A Nanobody Against a DUF4333 Domain-Containing Protein

The starting design was a nanobody of 115 residues, set against the strands and an adjoining loop of a DUF4333 domain-containing protein from Geodermatophilaceae. All structures and changes in binding were computed, and none was measured in the laboratory. Numbering runs sequentially along each chain.

Target sequence: MALAVLVVVAASTMSSPLGGTRLDPAAVERAVADQFEDREGVALELSCADELPVRDGATYSCAGRTVDGEPVTISITLTGEDGDYTWAAS

Starting nanobody: QVQLQESGGGLVQPGGSLRLSCAASGSTISDAFLGWYRQPPGKQREWVATITDDGRTYYADSVKGRFAISRDNAKNTVYLQMNDLKPEDTAVYYCNAWEGGLDSWGQGTQVTVSS

Backbone model:
Amino acid sequence: MALAVLVVVAASTMSSPLGGTRLDPAAVERAVADQFEDREGVALELSCADELPVRDGATYSCAGRTVDGEPVTISITLTGEDGDYTWAAS
Amino acid sequence: QVQLQESGGGLVQPGGSLRLSCAASGSTISDAFLGWYRQPPGKQREWVATITDDGRTYYADSVKGRFAISRDNAKNTVYLQMNDLKPEDTAVYYCNAWEGGLDSWGQGTQVTVSS
């Protein structure tokens, strides 16, 4: 089932060793999985890439799987330069 | 990549119990979602149980109250305790690990419930 849901999530960021700002992948995984479970009623394990640079409009995919084995793709979209983002499930 | 090997399957009478084990090697399972699936004769593989990396457990309705999944991270092993077995529980049981977006599967162990 494709879920095109946009939810603004409070920033969790960290400095890049090469300069700039990136999202903390573990914080994103935890926050999005929690919001998914609240909305869908089923727990989700989520794995995002190690590098999630903060750039307005940038989009990243995370691989997910519900506890009953259903695959879920999560798209993370940065909104602005402050580490705010929305996410959608598909 | 983690490698998984199931054991503990066999023939049991209805109402009996079995405990399946799944030993992992090649990497630790402490950060993985672990699961058991089964494939009954002539049917598609179906989900049985999941235990999350933080120990929460989930079960298919058909096994709830009879089966218990557990993990022992120190032994790198996941278990499925199966009680009150019924003929419809007859299947090949597969261990699964999901971590980092990747599935790993064992080779399976046969469970047969028959009088």
């Amino acid at each position: 089932m494709a879920l095109a849901v946009l939810v603004v999530v409070a920033a969790s960021t960290m400095s890049s060793p090469l300069g700039g700002t990136r999202l903390d992948p573990a914080a994103v995984e935890r926050a999005v999985a929690d919001q998914f479970e609240d909305r869908e009623g089923v727990a989700l394990e989520l794995s995002c890439a190690d590098e999630l640079p903060v750039r307005d409009g940038a989009t990243y995919s995370c691989a997910g799987r519900t506890v009953d084995g259903e695959p879920v793709t999560i798209s993370i979209t940065l909104t602005g330069e402050d580490g705010d983002y929305t996410w959608a499930a598909s | 990549q983690v490698q998984l090997q199931e054991s503990g399957g066999g023939l049991v009478q209805p109402g009996g119990s079995l405990r399946l084990s799944c030993a992992a090697s090649g990497s630790t399972i402490s950060d993985a979602f672990l699961g058991w699936y089964r494939q009954p004769p002539g049917k598609q593989r179906e989900w049985v149980a999941t235990i999350t990396d933080d120990g929460r457990t989930y079960y298919a309705d058909s096994v709830k109250g009879r089966f218990a999944i557990s993990r022992d991270n120190a032994k790198n092993t996941v278990y499925l305790q199966m009680n009150d077995l019924k003929p419809e529980d007859t299947a090949v049981y597969y261990c699964n690990a999901w971590e980092g977006g990747l599935d790993s599967w064992g080779q399976g162990t046969q469970v047969t419930v028959s009088s």

The binder's Trp47, Thr50 and Tyr58 gathered around the target's Val67, with Trp47 and Thr50 hydrogen-bonding to its backbone. Phe33 and Trp98 lay against the target's strands, while Arg56 and Asp103 formed salt bridges with target Glu37 and Arg65, respectively. Each round altered the best design so far, termed the baseline.

1. The first round put serine in place of Arg56, the partner of target Glu37, and tryptophan in place of Tyr58, which lay against target Ala43 and Val67. The variant was predicted to be on par with the baseline and was not kept. The salt bridge disappeared, but the larger ring also reached target Glu37 and Val42, perhaps compensating.

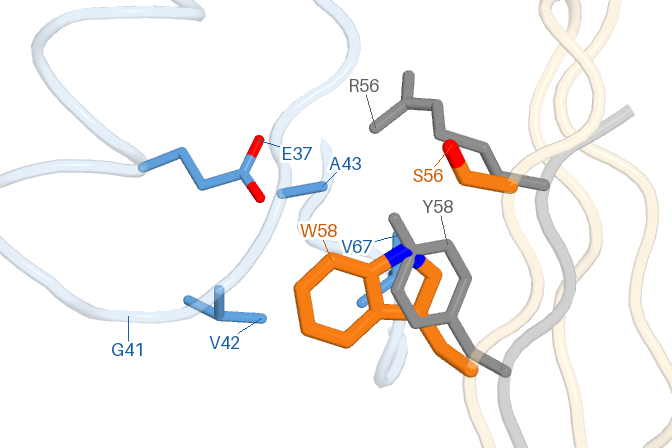
Ser56 and Trp58 near target Glu37, Val42, Ala43 and Val67, with old side chains gray, new ones orange and target residues blue. Dashes in these pictures mark polar contacts in a single prediction; the text counts only contacts that most of the models share.

2. Leucine went in place of both Phe33, which contacted target Leu44, Glu45 and Val67, and Thr52, which grazed Val67. The modelled interface bound far better, and this variant became the baseline. Leu33 rested on Glu45, Leu52 brushed Glu45 and Val67, and the binder's Asp53 now sat near the like-charged Glu45. These contacts did not explain the gain.

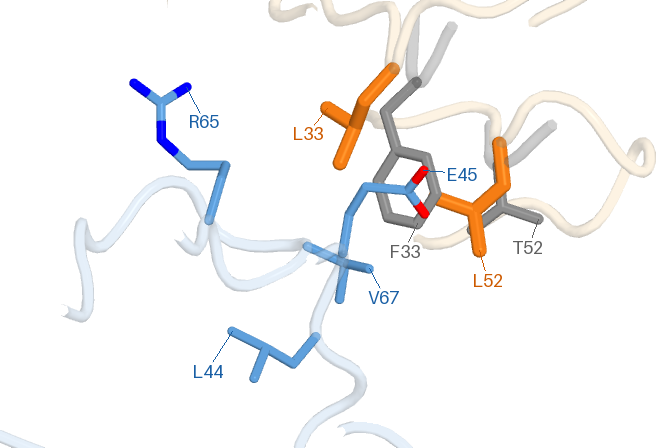
Leu33 and Leu52 with target Leu44, Glu45, Arg65 and Val67.

3. Aspartate was put in place of Ala32, which had no stable contact, and serine in place of Asp53, beside target Glu45. Set against the baseline, the variant was predicted to be an equivalent binder, and was dropped. Ser53 traded likely repulsion for hydrogen bonding to Glu45, while Asp32 stayed clear of the target. The apparently better chemistry brought no net benefit.

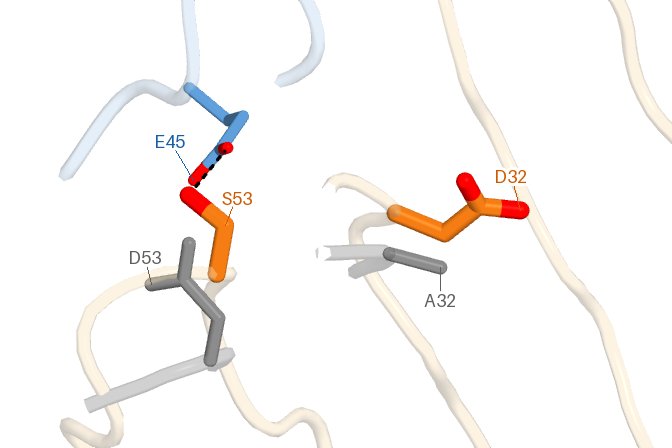
Ser53 and Asp32 with target Glu45.

4. Lysine was tried in place of Tyr58, on target Ala43 and Val67, with serine in place of Asp103, the partner of target Arg65. The pair was expected to leave the binder far less able to bind, and was discarded. No reliable pose emerged. Placing charge on a nonpolar patch and removing a salt bridge could each have contributed.

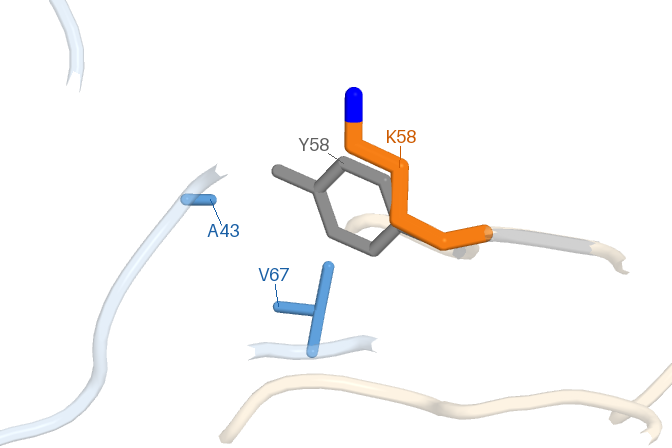
Lys58 overlaid on the baseline pose, with target Ala43 and Val67.

5. Valine went in place of Leu33, on target Glu45, and tryptophan in place of Tyr58, on target Ala43 and Val67. Per the model, these probably impaired recognition, so the baseline stood. Both positions kept their partners and the binder's Leu52 settled against Glu45, leaving the decline without an evident cause.

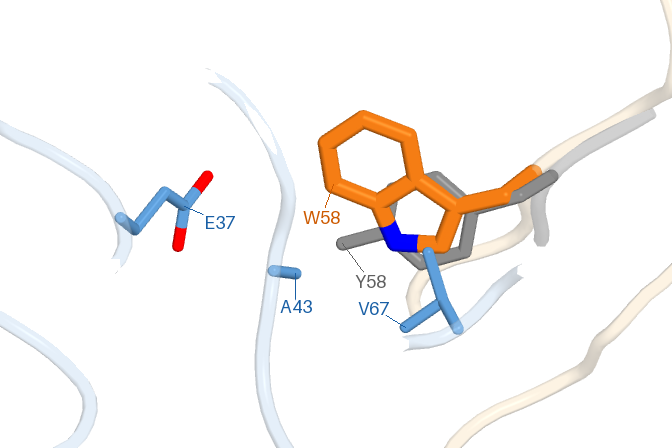
Trp58 with target Glu37, Ala43 and Val67.

6. This round placed asparagine in place of Arg56, leucine in place of Tyr58, glutamine in place of Trp98 and phenylalanine in place of Gly101. On the target, Arg56 had skimmed Glu37, Tyr58 had covered Ala43 and Val67, Trp98 had spanned Glu45, Leu46 and Ala63 to Arg65, and Gly101 had grazed Ser47 and Ala63. The result was likely a far poorer binder and was set aside. Its placement was uncertain, plausibly because broad aromatic surfaces had been removed.

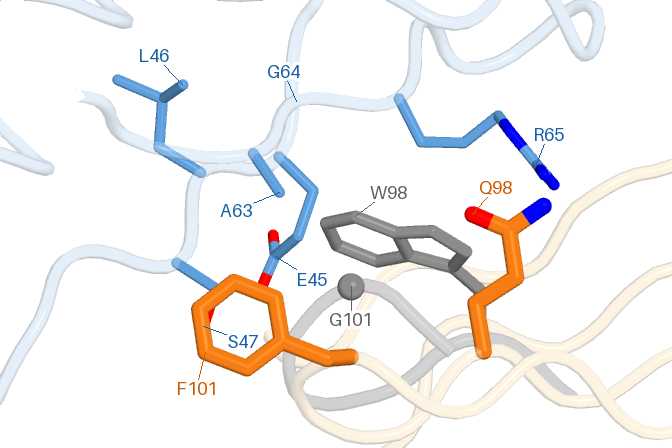
Gln98 and Phe101 overlaid on the baseline pose, with target Glu45, Ser47 and Ala63 to Arg65.

7. Tryptophan was put in place of Thr50, hydrogen-bonded to the backbone of target Val67, and glutamate in place of Trp98, which lay across the strands. The predicted interface bound far worse, and neither substitution was retained. No dependable pose was found. Trp50 may have crowded the loop, and Glu98 would have brought negative charge toward target Glu45.

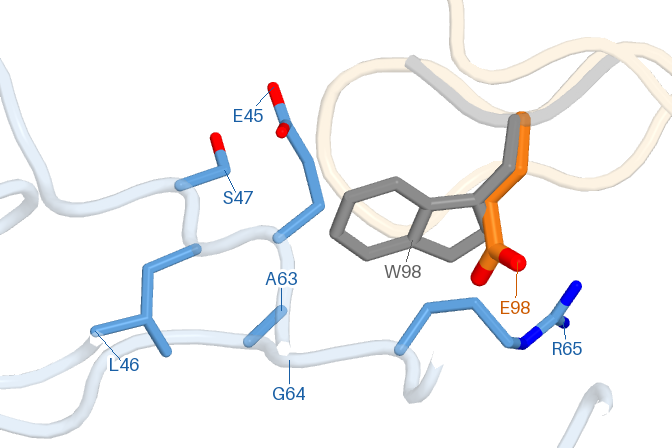
Glu98 overlaid on the baseline pose, with target Glu45, Leu46 and Ala63 to Arg65.

8. Isoleucine went in place of Leu33, on target Glu45, and tyrosine in place of Asn96, which lightly touched target Arg65. Beside the baseline, this was computed to be a far weaker binder, and it was rejected. The complex could not be modelled with confidence. Earlier branching at position 33 or added bulk at 96 may have disturbed the fit.

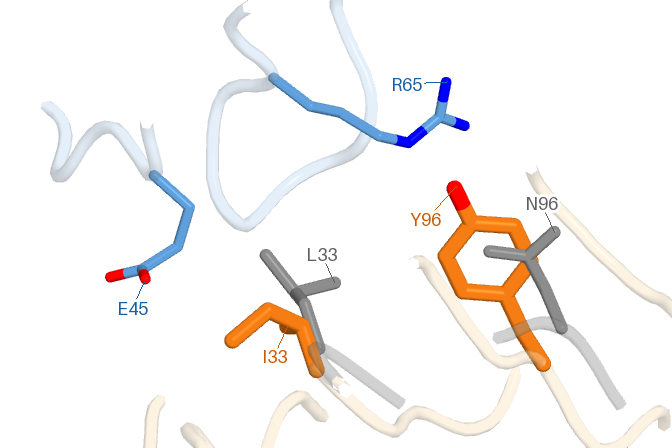
Ile33 and Tyr96 with target Glu45 and Arg65.

9. The round combined valine in place of Leu34 and arginine in place of Leu102, both without stable contacts, with serine in place of Asp53, near target Glu45, and aspartate in place of Gly100, which grazed target Ser47. The binder was predicted to be better able to bind, and all four were carried forward. Ser53 hydrogen-bonded to Glu45 and Asp100 to Ser47, while Val34 and Arg102 stayed off the target. The new bonds may have helped, although Ser53 had brought no net gain in round 3.

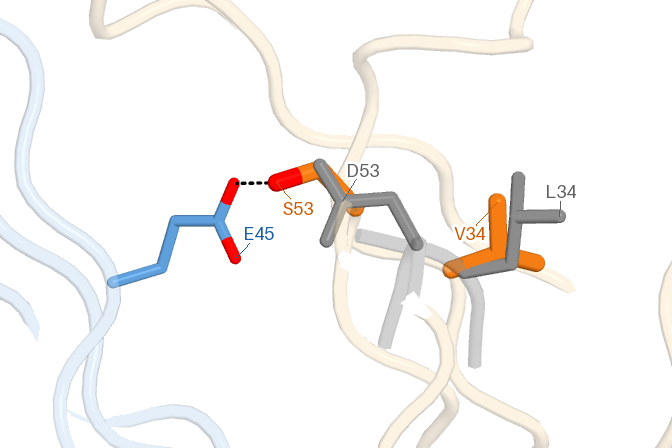
Ser53 and Val34 with target Glu45.

10. Isoleucine was tried in place of Tyr58, on target Ala43 and Val67, with methionine in place of Trp98, on target Glu45 and Ala63 to Arg65. Per the model, recognition was probably greatly impaired, and the baseline was kept. No credible pose remained, suggesting that nonpolar character alone could not replace one or both flat rings.

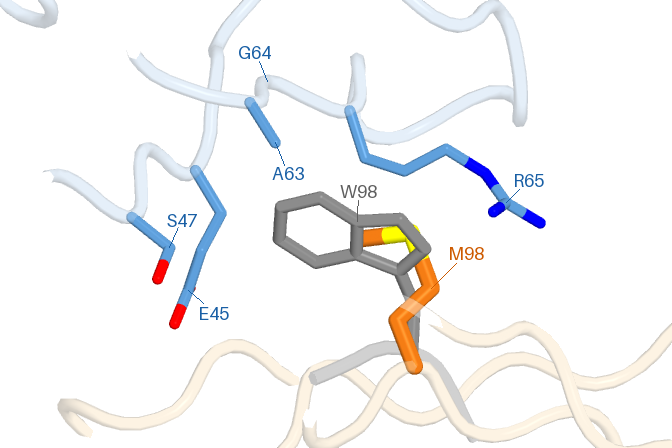
Met98 overlaid on the baseline pose, with target Glu45 and Ala63 to Arg65.

11. Valine went in place of Leu33, which now touched target Glu45 and Arg65, and phenylalanine in place of Gly101, which brushed target Ala63. This was likely a far poorer binder and went no further. Phe101 rested on Ala63, but Val33 no longer reached Arg65, and the binder's Ser53 lost its backbone hydrogen bond with Glu45. Valine may have been too short, consistent with round 5.

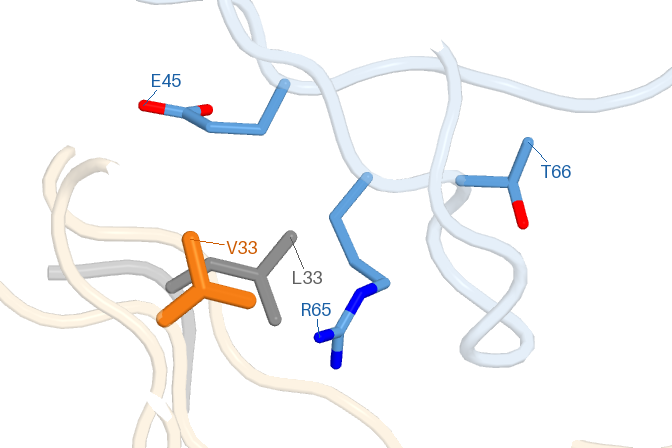
Val33 with target Glu45, Arg65 and Thr66.

12. The substitutions were phenylalanine in place of Leu33, valine in place of Leu52, lysine in place of Trp98 and leucine in place of Asp100. On the target, Leu33 and Trp98 had shared Glu45 and Arg65, Leu52 had met Val67, and Asp100 had bonded to Ser47. The modelled interface bound far worse, so the baseline remained. No trustworthy pose was obtained. Losing Trp98 was a plausible cause, though reversing earlier substitutions may also have mattered.

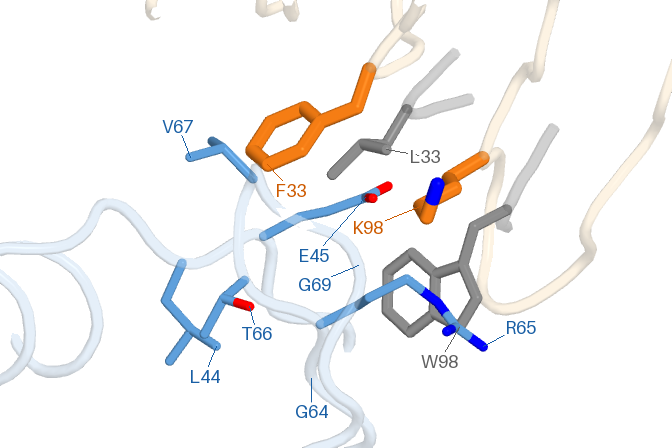
Lys98 and Phe33 with target Glu45, Gly64, Arg65 and Val67.

13. Asparagine went in place of Leu33 (on target Glu45 and Arg65), threonine in place of Leu52 (on target Val67), glycine in place of Asp100 (bonded to target Ser47) and leucine in place of the non-contacting Arg102. The variant was predicted to be a weaker binder than the baseline and was not adopted. Asn33 and Thr52 met only Glu45, and Gly100 merely grazed Ser47 and Ala63. The binder's Arg56 gained a salt bridge with Glu45, but Ser53 lost its hydrogen bonds and Trp98 left Ala63, suggesting a looser fit.

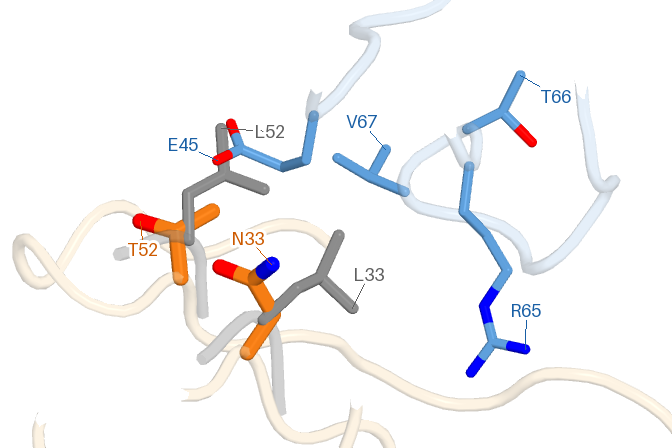
Asn33 and Thr52 with target Glu45, Arg65 and Val67.

14. This round put isoleucine in place of Thr50, arginine in place of Leu52 and tryptophan in place of Tyr58, all touching target Val67, and asparagine in place of Ser53, bonded to target Glu45. The set was expected to leave the binder far less able to bind, and was abandoned. Its pose was unresolved. Isoleucine lacks the hydroxyl with which Thr50 probably held the loop backbone, and arginine may have suited Val67 poorly.

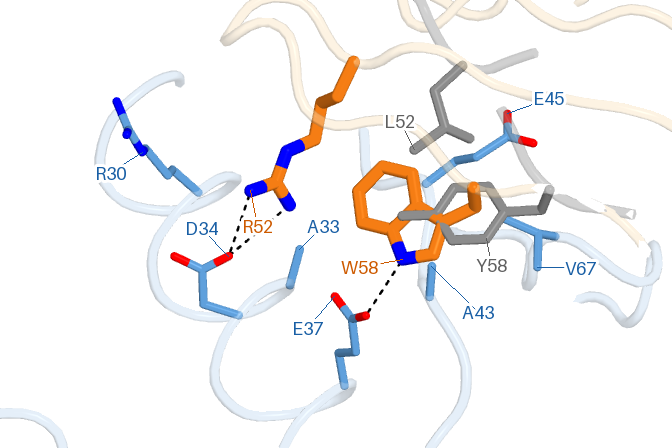
Trp58 and Arg52 with target Glu37, Ala43, Glu45 and Val67.

15. Proline went in place of Asp31, which skimmed target Glu45, and glutamate in place of Tyr58, on target Ala43 and Val67. Isoleucine in place of Leu33 and tyrosine in place of Trp98 altered residues lying on target Glu45 and Arg65. Per the model, recognition probably suffered severely, and the baseline held. With no reliable pose, the smaller ring at 98, the charge at 58 and the branching at 33 were all possible causes.

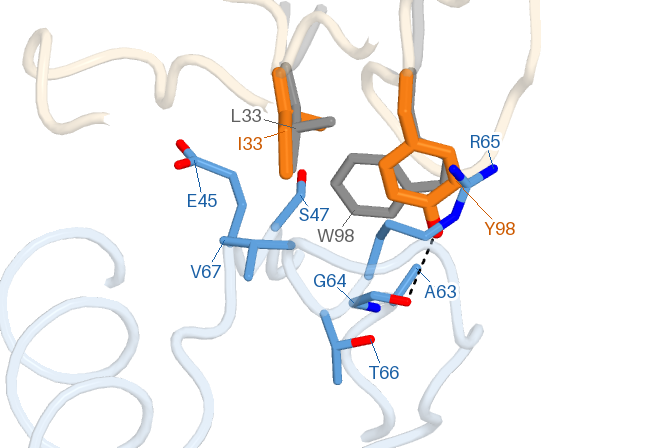
Tyr98 and Ile33 with target Glu45, Ala63 to Arg65 and Val67.

16. Lysine was put in place of Glu99, which had no stable contact, and proline in place of Gly101, which brushed target Ala63. The variant was likely a better binder and became the baseline. Lys99 grazed target Ser47, and Pro101 made no lasting contact. The binder's Asp100 exchanged its bond to Ser47 for packing on Ala63, and Asn96 lost a hydrogen bond to target Arg65. The contacts gave no clear explanation, though proline may have stiffened CDR3 and lysine may have suited the acidic target.

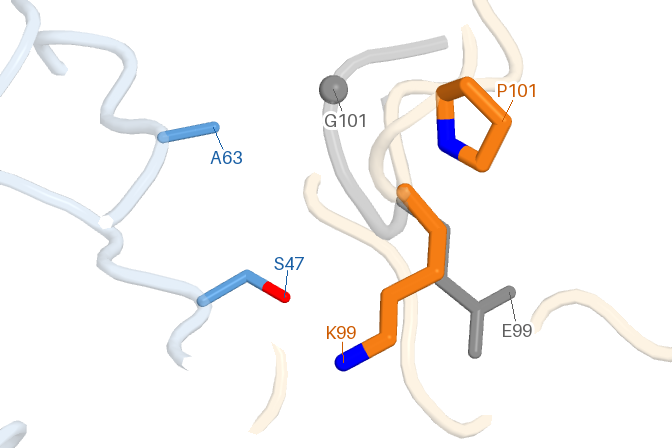
Lys99 and Pro101 with target Ser47 and Ala63.

The best design overall carried the substitutions of rounds 2, 9 and 16. Its modelled interface was confident, and it was predicted to bind far better than the starting nanobody.

Final nanobody: QVQLQESGGGLVQPGGSLRLSCAASGSTISDALVGWYRQPPGKQREWVATILSDGRTYYADSVKGRFAISRDNAKNTVYLQMNDLKPEDTAVYYCNAWKDPRDSWGQGTQVTVSS

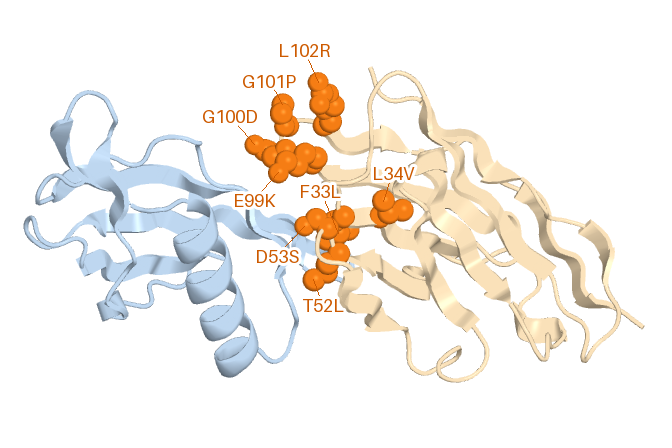
The final complex, with the target pale blue, the binder pale orange and side chains differing from the start as orange spheres.

The predictions favored a binder that enclosed the target's Val67 with Trp47, the small hydroxyl-bearing Thr50, the nonpolar Leu52 and an aromatic ring at 58, preferably tyrosine. Across target Glu45 and Ala63 to Arg65, they favored the broad ring of Trp98 together with leucine at 33. Around this core, Ser53 offered hydrogen bonds to target Glu45, Asp103 paired with target Arg65, and Arg56 paired with target Glu37, although that bridge appeared replaceable. Lysine, aspartate, proline and arginine at binder positions 99 to 102 accompanied predicted gains.

The predictions disfavored any replacement of Trp98, charged or aliphatic residues at 58, bulkier residues at 50, and valine, isoleucine or asparagine at 33. Because every round combined substitutions, these preferences remained inferences from recurring patterns, and some rested on few variants.